Mutating an antibody Fv against a putative Hyphomicrobiales nuclease

The starting design was an antibody Fv set against a putative nuclease from a predicted toxin-antitoxin system of Hyphomicrobiales. Everything I say here about poses and binding comes from computed structures, and none of it was measured.

Target: MRFVVDMNLSPVWTDVLRSDGHDAVHWQDLGPRHARDEEILTRAGEDSRVILTADLDFGEAVVRGRLTAPSVVQLRCGNVDPAEVGQAVLAALREAGGALAGGAVLTIDKDRSRMRRGQQSTSSTDPSDG

Starting design: VH: EVKLHQSGAELVNPGASVKISCKAPGYSFAYHPTEWVKQRPGHGLEWIGEILPFLNIINYNEKFKDKATFTADTSSNTAYMQLSSLTSDDSAVYYCAKRSYRYWGQGTTVTVSS VL: DIELTQSPSSMYASLGERVTITCKASQDIYNSLNWFQQKPGKSPKTLIYHANKLLDGVPSRFSGSGSGQDYSLIISSLEFEDMGIYYCLQNPKIGKTFGGGTKLELK

Here is the predicted structure of the unmutated complex.
Amino acid sequence: MRFVVDMNLSPVWTDVLRSDGHDAVHWQDLGPRHARDEEILTRAGEDSRVILTADLDFGEAVVRGRLTAPSVVQLRCGNVDPAEVGQAVLAALREAGGALAGGAVLTIDKDRSRMRRGQQSTSSTDPSDG
Amino acid sequence: EVKLHQSGAELVNPGASVKISCKAPGYSFAYHPTEWVKQRPGHGLEWIGEILPFLNIINYNEKFKDKATFTADTSSNTAYMQLSSLTSDDSAVYYCAKRSYRYWGQGTTVTVSS
Amino acid sequence: DIELTQSPSSMYASLGERVTITCKASQDIYNSLNWFQQKPGKSPKTLIYHANKLLDGVPSRFSGSGSGQDYSLIISSLEFEDMGIYYCLQNPKIGKTFGGGTKLELK
């Protein structure tokens, strides 16, 4: 998968994701350090990148806005140190797989993960997919 | 300037093994991959693979999976690459690098006697 | 595997000249491209990461550009210390590859 790591997470997460076979970049290398969440959401959607963040605001924006991009992974583990939660996060990303697309919001805590969508996964009209 | 420190040059017989060390002073060794790179005279650079110590994630270039073995010792901030079954094609300078190649070791020359 | 094709393989240039070295990837690498300089008998030195981000301490005459499959390293005004071999490296995911190198020599 392709990721952008939010400013509220260590750049170490970029190395963690890359070493597990993902394309990852930290926001500090894409845009301003003090960018508003709107700018990060827009850039992530344009770049087809999933946002990895410790902030609930991205997930709320996707769901409330009924966005089909970007997808968001929210870490609610209390401690977001890769040494503490890195293995669990990587496992949750592997389990989610292709379901982490189309404006999905994956929330990961230490013991479990949950997924929501900005748009309900099946509207009563035809969203054809491959 | 902060540099990675590699072990010294090796002159070895064909069929032997050699173990190259890469010590990372003054920053978090465990949380950044150690990259290994080969350079032969008149050839470019080849990526051998990487190790991310704290998660023990190891990735080999398929070309080197039967040649190289990576280990790491977080207590000494040292990564190791062992090269096995050495041939003349293994005679090269070997580099380690970290932090997305921001830091490079000085290189270790391995010479396999013919 | 992603292949990188560097051009030219070698070149001569004069002091003060603008130098352009290109790197073409076999597929989109999403700006995950680094540029390195290597002087004889020395380790490689990183100049640019993420296609266009200059490392601290690298002279501002160096720049990177490009996107998708096509990338360039530019030296705006060549200095004597810029002689050496230049490499590109793609790093968007596992399976990193280097370009073949460009030897830059004084005319």
């Amino acid at each position: 998968m392709r990721f952008v790591v939010d400013m509220n997470l260590s750049p170490v997460w970029t190395d963690v994701l890359r070493s597990d076979g993902h394309d990852a970049v930290h926001w500090q290398d894409l845009g301003p350090r003090h960018a508003r969440d709107e700018e990060i959401l827009t850039r992530a959607g344009e770049d087809s990148r999933v946002i990895l963040t410790a902030d609930l605001d991205f997930g709320e924006a996707v769901v409330r806005g009924r966005l089909t991009a970007p997808s968001v992974v929210q870490l609610r583990c209390g401690n977001v140190d890769p040494a503490e939660v890195g293995q669990a996060v990587l496992a949750a990303l592997r389990e989610a797989g292709g379901a982490l697309a189309g404006g999905a919001v994956l929330t990961i805590d230490k013991d479990r993960s949950r997924m929501r969508r900005g748009q309900q996964s099946t509207s009563s009209t035809d969203p054809s997919d491959g | 300037e902060v540099k990675l420190h590699q072990s010294g040059a090796e002159l070895v017989n064909p069929g032997a093994s050699v173990k190259i060390s890469c010590k990372a002073p003054g920053y978090s060794f465990a949380y950044h991959p150690t990259e290994w790179v080969k350079q032969r005279p008149g050839h470019g650079l080849e990526w051998i693979g990487e190790i991310l110590p704290f998660l023990n994630i190891i990735n080999y270039n398929e070309k080197f999976k039967d040649k190289a073995t990576f280990t790491a010792d977080t207590s000494s901030n040292t990564a190791y690459m062992q090269l096995s079954s050495l041939t003349s094609d293994d005679s090269a300078v070997y580099y380690c690098a970290k932090r997305s190649y921001r830091y490079w070791g000085q290189g270790t020359t391995v010479t396999v006697s013919s | 595997d992603i292949e990188l094709t560097q051009s030219p393989s070698s070149m001569y240039a004069s002091l003060g000249e603008r130098v352009t070295i290109t790197c073409k990837a076999s597929q989109d690498i999403y700006n995950s491209l680094n540029w390195f300089q290597q002087k004889p008998g020395k380790s490689p030195k990183t100049l640019i990461y993420h296609a266009n981000k200059l490392l601290d301490g690298v002279p501002s005459r160096f720049s990177g550009s490009g996107s998708g499959q096509d990338y360039s390293l530019i030296i705006s005004s060549l200095e004597f210390e810029d002689m050496g071999i230049y490499y590109c490296l793609q790093n968007p995911k596992i399976g990193k590859t280097f370009g073949g190198g460009t030897k830059l020599e004084l005319k």

Numbering is sequential along each chain. Binder residues are labelled heavy or light, and all others are the target's.

The heavy chain lay along the helix carrying V12, D15, V16 and S19. Heavy H32 hydrogen-bonded to D15, heavy E50 and N59 did so to S19, and heavy L52, F54 and L55 surrounded V16, the last two reaching a neighbouring helix at P82, A83 and Q87. The light chain touched R2, G21, D29 and L30. Each round was compared with the parent sequence, meaning the best design up to then.

Round 1. The way I see it, heavy I57F with light K53S was a large loss for predicted binding. Heavy I57 in CDR-H2 had rested on S19 and light K53 in CDR-L2 on D29, but the variant had no reliable pose. Crowding by the ring or removal of a positive charge near D29 could have been responsible. Both mutations were dropped.

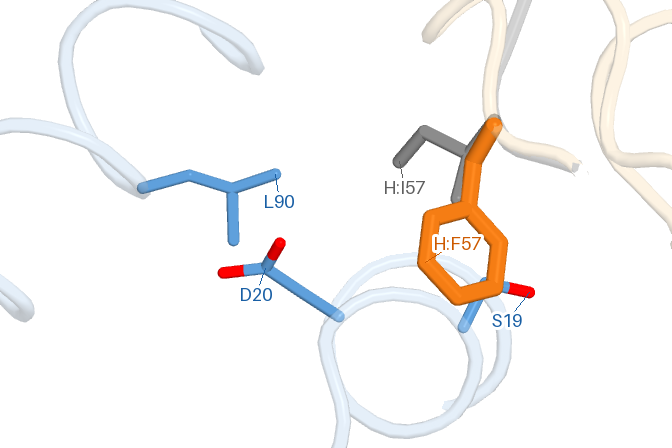
Heavy I57F, overlaid on the parent's pose near S19, D20 and L90, with the old side chain gray, the new one orange and target residues blue. Dashes in these pictures mark polar contacts in a single prediction; the text follows the consensus of the predictions, so the two can differ.

Round 2. After light I94V, the predicted affinity was about the same. The CDR-L3 isoleucine had sat against G21, while the shorter valine only grazed G21 and R18. That contact apparently counted for little, and the isoleucine stayed.

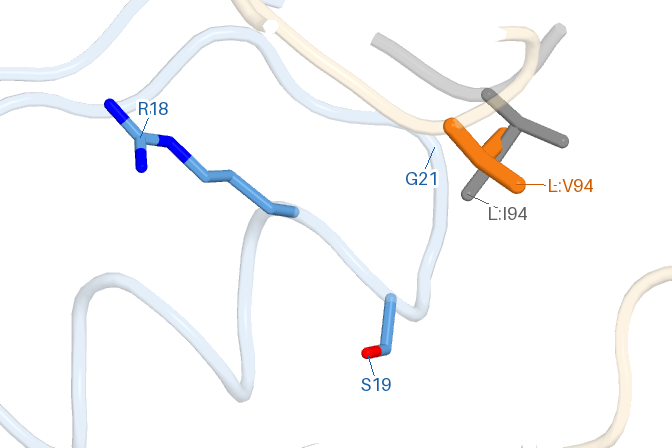
Light I94V beside R18, S19 and G21.

Round 3. With heavy Y31E, the modelled affinity rose. The CDR-H1 tyrosine had covered V12 and A83, whereas glutamate kept only V12 and brought its negative charge close to D81. Those local changes do not explain a gain, although light H50 did pick up V25 elsewhere. This became the parent sequence.

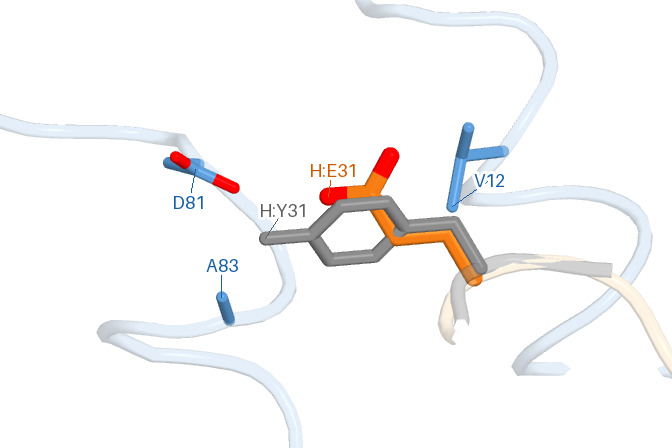
Heavy Y31E with V12, D81 and A83.

Round 4. Heavy P33G plus heavy E50N, computed against the parent sequence, came out strongly negative for binding. The proline had lain against D15 and the glutamate had hydrogen-bonded to S19, but now no dependable pose emerged. Glycine may have loosened CDR-H1, or asparagine may have been too short. The pair was discarded.

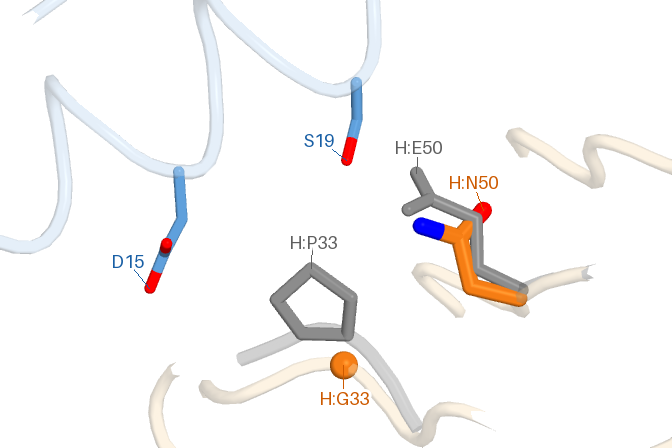
Heavy P33G and E50N, overlaid on the parent's pose by D15 and S19.

Round 5. Within the binder, the heavy P33L mutation increased predicted affinity. Leucine kept the packing against D15 and added a backbone hydrogen bond to it, plausibly because it has the amide hydrogen that proline lacks. Heavy L52 also reached D15, heavy R102 formed a salt bridge with D29, and light S32 hydrogen-bonded to D23. The heavy E50 bond to S19 and the light K53 contact with D29 disappeared. The leucine was carried forward.

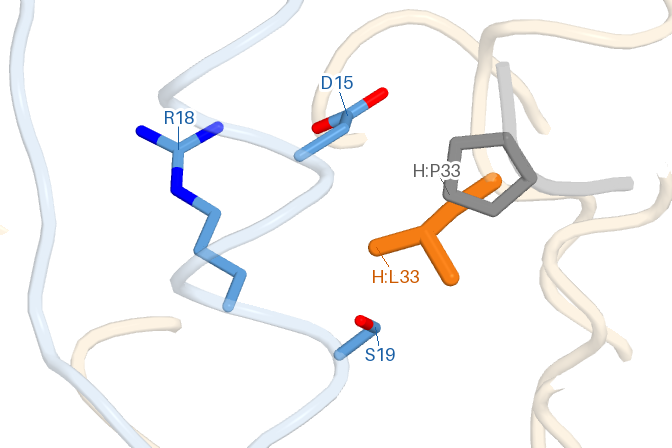
Heavy P33L next to D15, R18 and S19.

Round 6. So, light K53R versus the parent sequence: they were predicted to bind about equally. Lysine had by then been leaning on L30, and arginine instead hydrogen-bonded to the backbone of D29. Swapping one long, positive side chain for another seemed an even trade, so lysine remained.

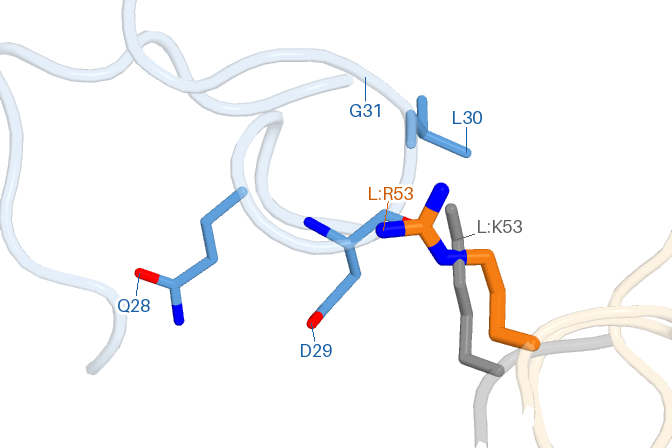
Light K53R alongside Q28, D29, L30 and G31.

Round 7. As I read it, heavy L33R was a severe loss for modelled binding. Leucine had both packed against and bonded to D15, while the arginine variant found no convincing pose. A positive charge might seem ideal beside an aspartate, but arginine was probably too long for the space, and R18 nearby may have repelled it. Leucine stayed.

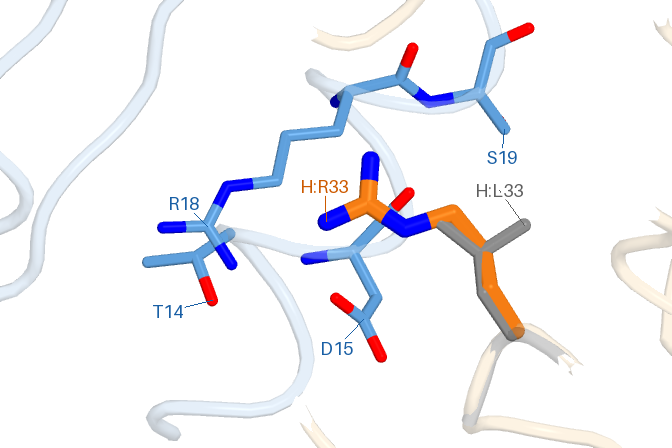
Heavy L33R, overlaid on the parent's pose near T14, D15, R18 and S19.

Round 8. After heavy S100I and light H50V together, the computed affinity was essentially unchanged. In CDR-H3, isoleucine replaced serine's hydrogen bond to R18 with packing, and valine touched L30 as histidine had. Heavy H32 gained packing on D15, but light K96 came near the like-charged R18. These effects may have cancelled, and neither mutation was kept.

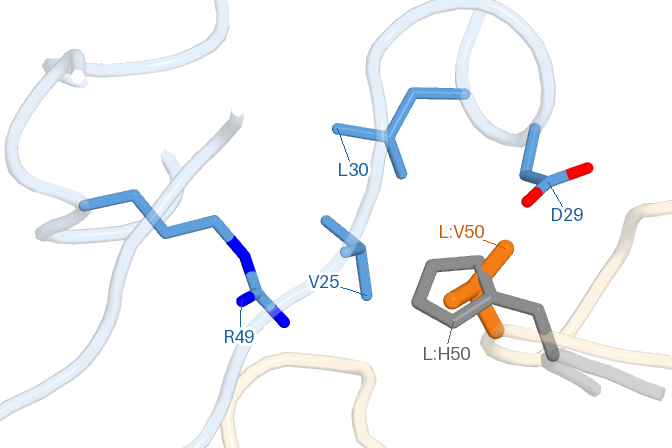
Light H50V with V25, D29, L30 and R49.

Round 9. With heavy L55M and light Y49I, the predicted affinity went up. Methionine preserved leucine's contacts with V16 and Q87, including the backbone hydrogen bond to Q87, and extended to G86 and L90. At the light framework position, isoleucine met D29 as tyrosine had. Heavy H32 gained V12 and light S32 bonded to R49, while heavy L52 lost D15. A flexible, nonpolar chain fitting between the helices is an appealing explanation, but neither mutation was tested alone. Both entered the parent sequence.

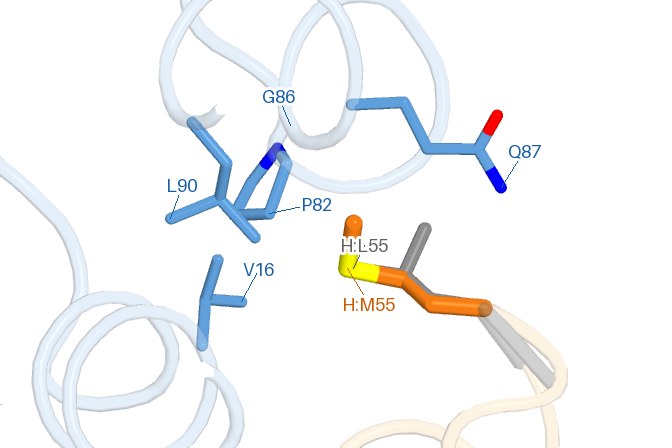
Heavy L55M among V16, P82, G86, Q87 and L90.

Round 10. Computed against the parent sequence, heavy F54M was flat for binding. Phenylalanine had spanned V16, P82 and A83, and methionine held on to P82 and A83 only. This patch seemed to accept a sizeable hydrophobe without needing a ring. Phenylalanine was retained.

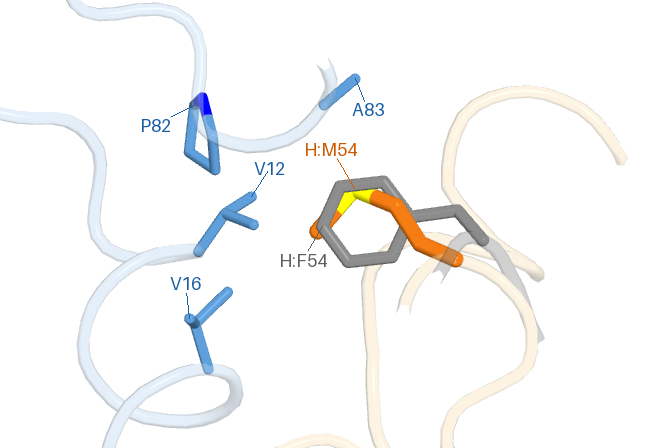
Heavy F54M facing V12, V16, P82 and A83.

Round 11. Changing heavy I57L and light Y30F decreased the binder's expected affinity. Leucine still touched S19, and the CDR-L1 phenylalanine kept tyrosine's packing on R2 and backbone bond to R49. However, heavy H32 lost V12 and heavy M55 lost its backbone bond to Q87, though heavy L52 regained D15. I suspect a small shift of the heavy loops, which I could not pin on either mutation. Both were dropped.

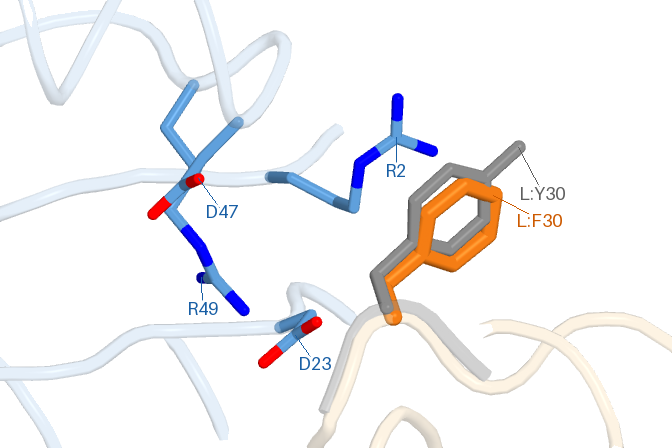
Light Y30F near R2, D23, D47 and R49.

Round 12. As for light I29V versus the parent sequence, the two were modelled to bind alike. Both side chains merely brushed D23 from CDR-L1, so trimming a carbon presumably changed little at the interface. Isoleucine stayed.

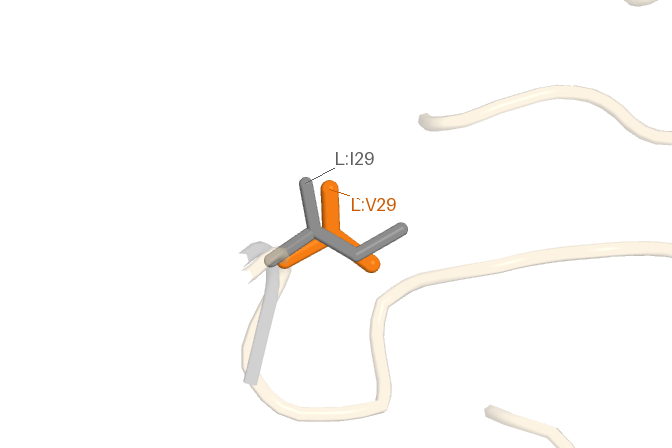
Light I29V, with no target residue close enough to draw.

Round 13. To my eye, heavy E31Y with light P92G was a gain for predicted binding. The restored tyrosine kept V12 and removed the negative charge near D81. In CDR-L3, glycine gave up proline's packing and backbone bond with D23, only skimming H22 and D23, while heavy L52 gained D15 and heavy F54 gained V12. Charge relief or a more flexible loop may have helped, but glutamate had beaten tyrosine in round 3, so I would not credit the reversion alone. Both mutations were carried forward.

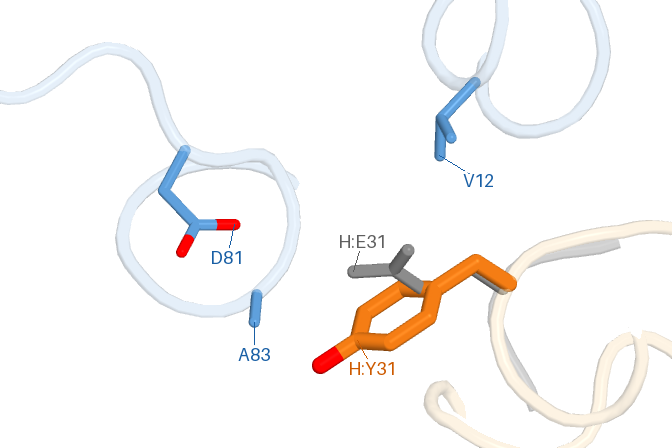
Heavy E31Y with V12, D81 and A83.

Round 14. After heavy L33F, the computed affinity was far lower. Leucine's hold on D15 vanished and the Fv took a different pose, with phenylalanine against E39, T42 and R43 and its backbone bonded to E46. The ring was probably too bulky for the original site, and the parent sequence stood.

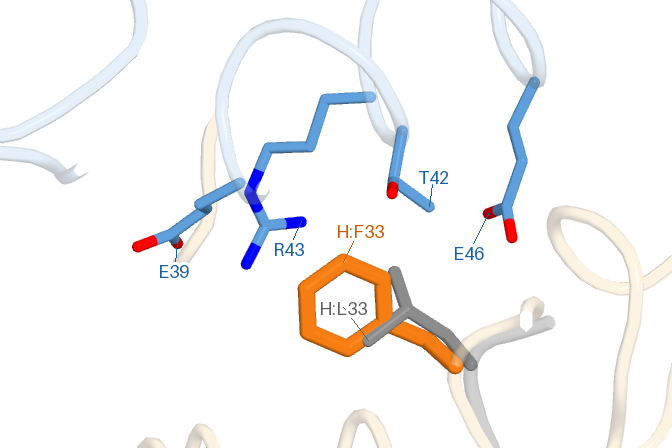
Heavy L33F by E39, T42, R43 and E46, with the old binder overlaid on the new pose.

Round 15. With heavy M55H, the predicted affinity fell. Histidine kept methionine's contacts with G86 and Q87 but missed V16. Heavy F54 also let go of V12 and V16, and heavy L52 of D15. A rigid, polar ring seemed to suit this hydrophobic cluster poorly, so methionine remained.

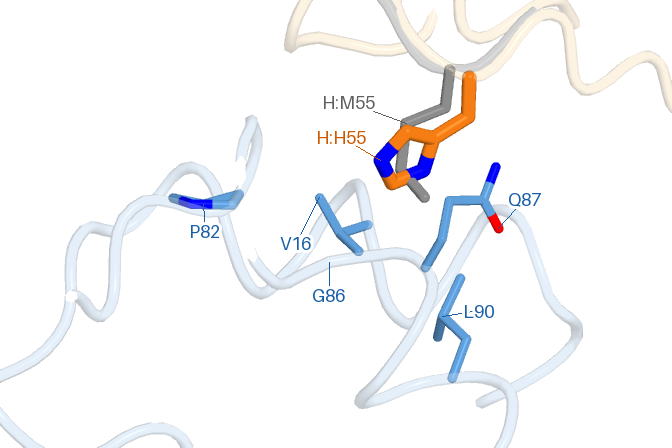
Heavy M55H among V16, P82, G86, Q87 and L90.

Round 16. Heavy I58K, computed against the parent sequence, was neutral for binding. Neither residue at this CDR-H2 position made a lasting contact with the target, which likely explains why the added charge went unnoticed. It was not kept.

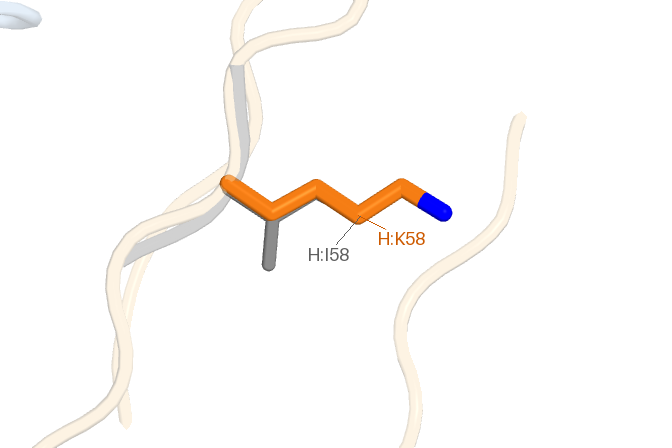
Heavy I58K, with no target residue within drawing range.

The best design overall came from round 13. It differed from the start by heavy P33L and L55M and light Y49I and P92G, and was predicted to bind far better, with a confidently modelled interface.

Final design: VH: EVKLHQSGAELVNPGASVKISCKAPGYSFAYHLTEWVKQRPGHGLEWIGEILPFMNIINYNEKFKDKATFTADTSSNTAYMQLSSLTSDDSAVYYCAKRSYRYWGQGTTVTVSS VL: DIELTQSPSSMYASLGERVTITCKASQDIYNSLNWFQQKPGKSPKTLIIHANKLLDGVPSRFSGSGSGQDYSLIISSLEFEDMGIYYCLQNGKIGKTFGGGTKLELK

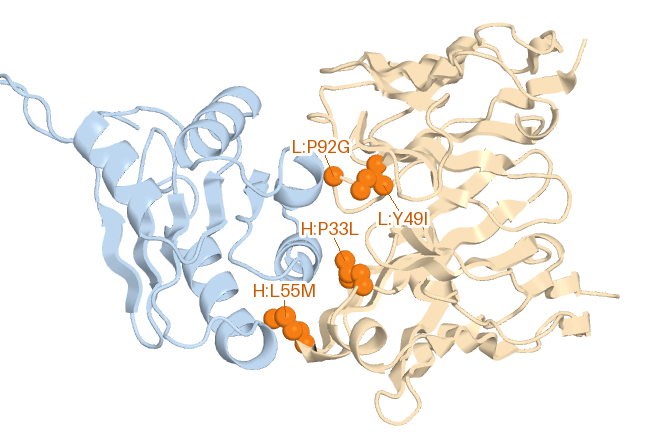
The final complex, with the target pale blue, the binder pale orange and side chains that differ from the start as orange spheres.

For this target, the predictions favored a firm grip on the helix from V12 to S19. At D15, that meant a hydrogen bond from heavy H32 and a medium-sized aliphatic residue with a free backbone amide at heavy 33. Around V16 and the neighbouring helix, they favored hydrophobes: leucine at heavy 52, phenylalanine or methionine at heavy 54, and a flexible nonpolar chain such as methionine at heavy 55. Polar partners completed the interface, with heavy N59 at S19, heavy R102 at D29, and light S32 at D23 and R49. Light 29, light 94 and heavy 58 tolerated the mutations tried, while the preference at heavy 31 remained unsettled.

The predictions argued against arginine or phenylalanine at heavy 33 and histidine at heavy 55. I would also be cautious about glycine at heavy 33 and about replacing heavy I57, although those were only tried alongside other mutations.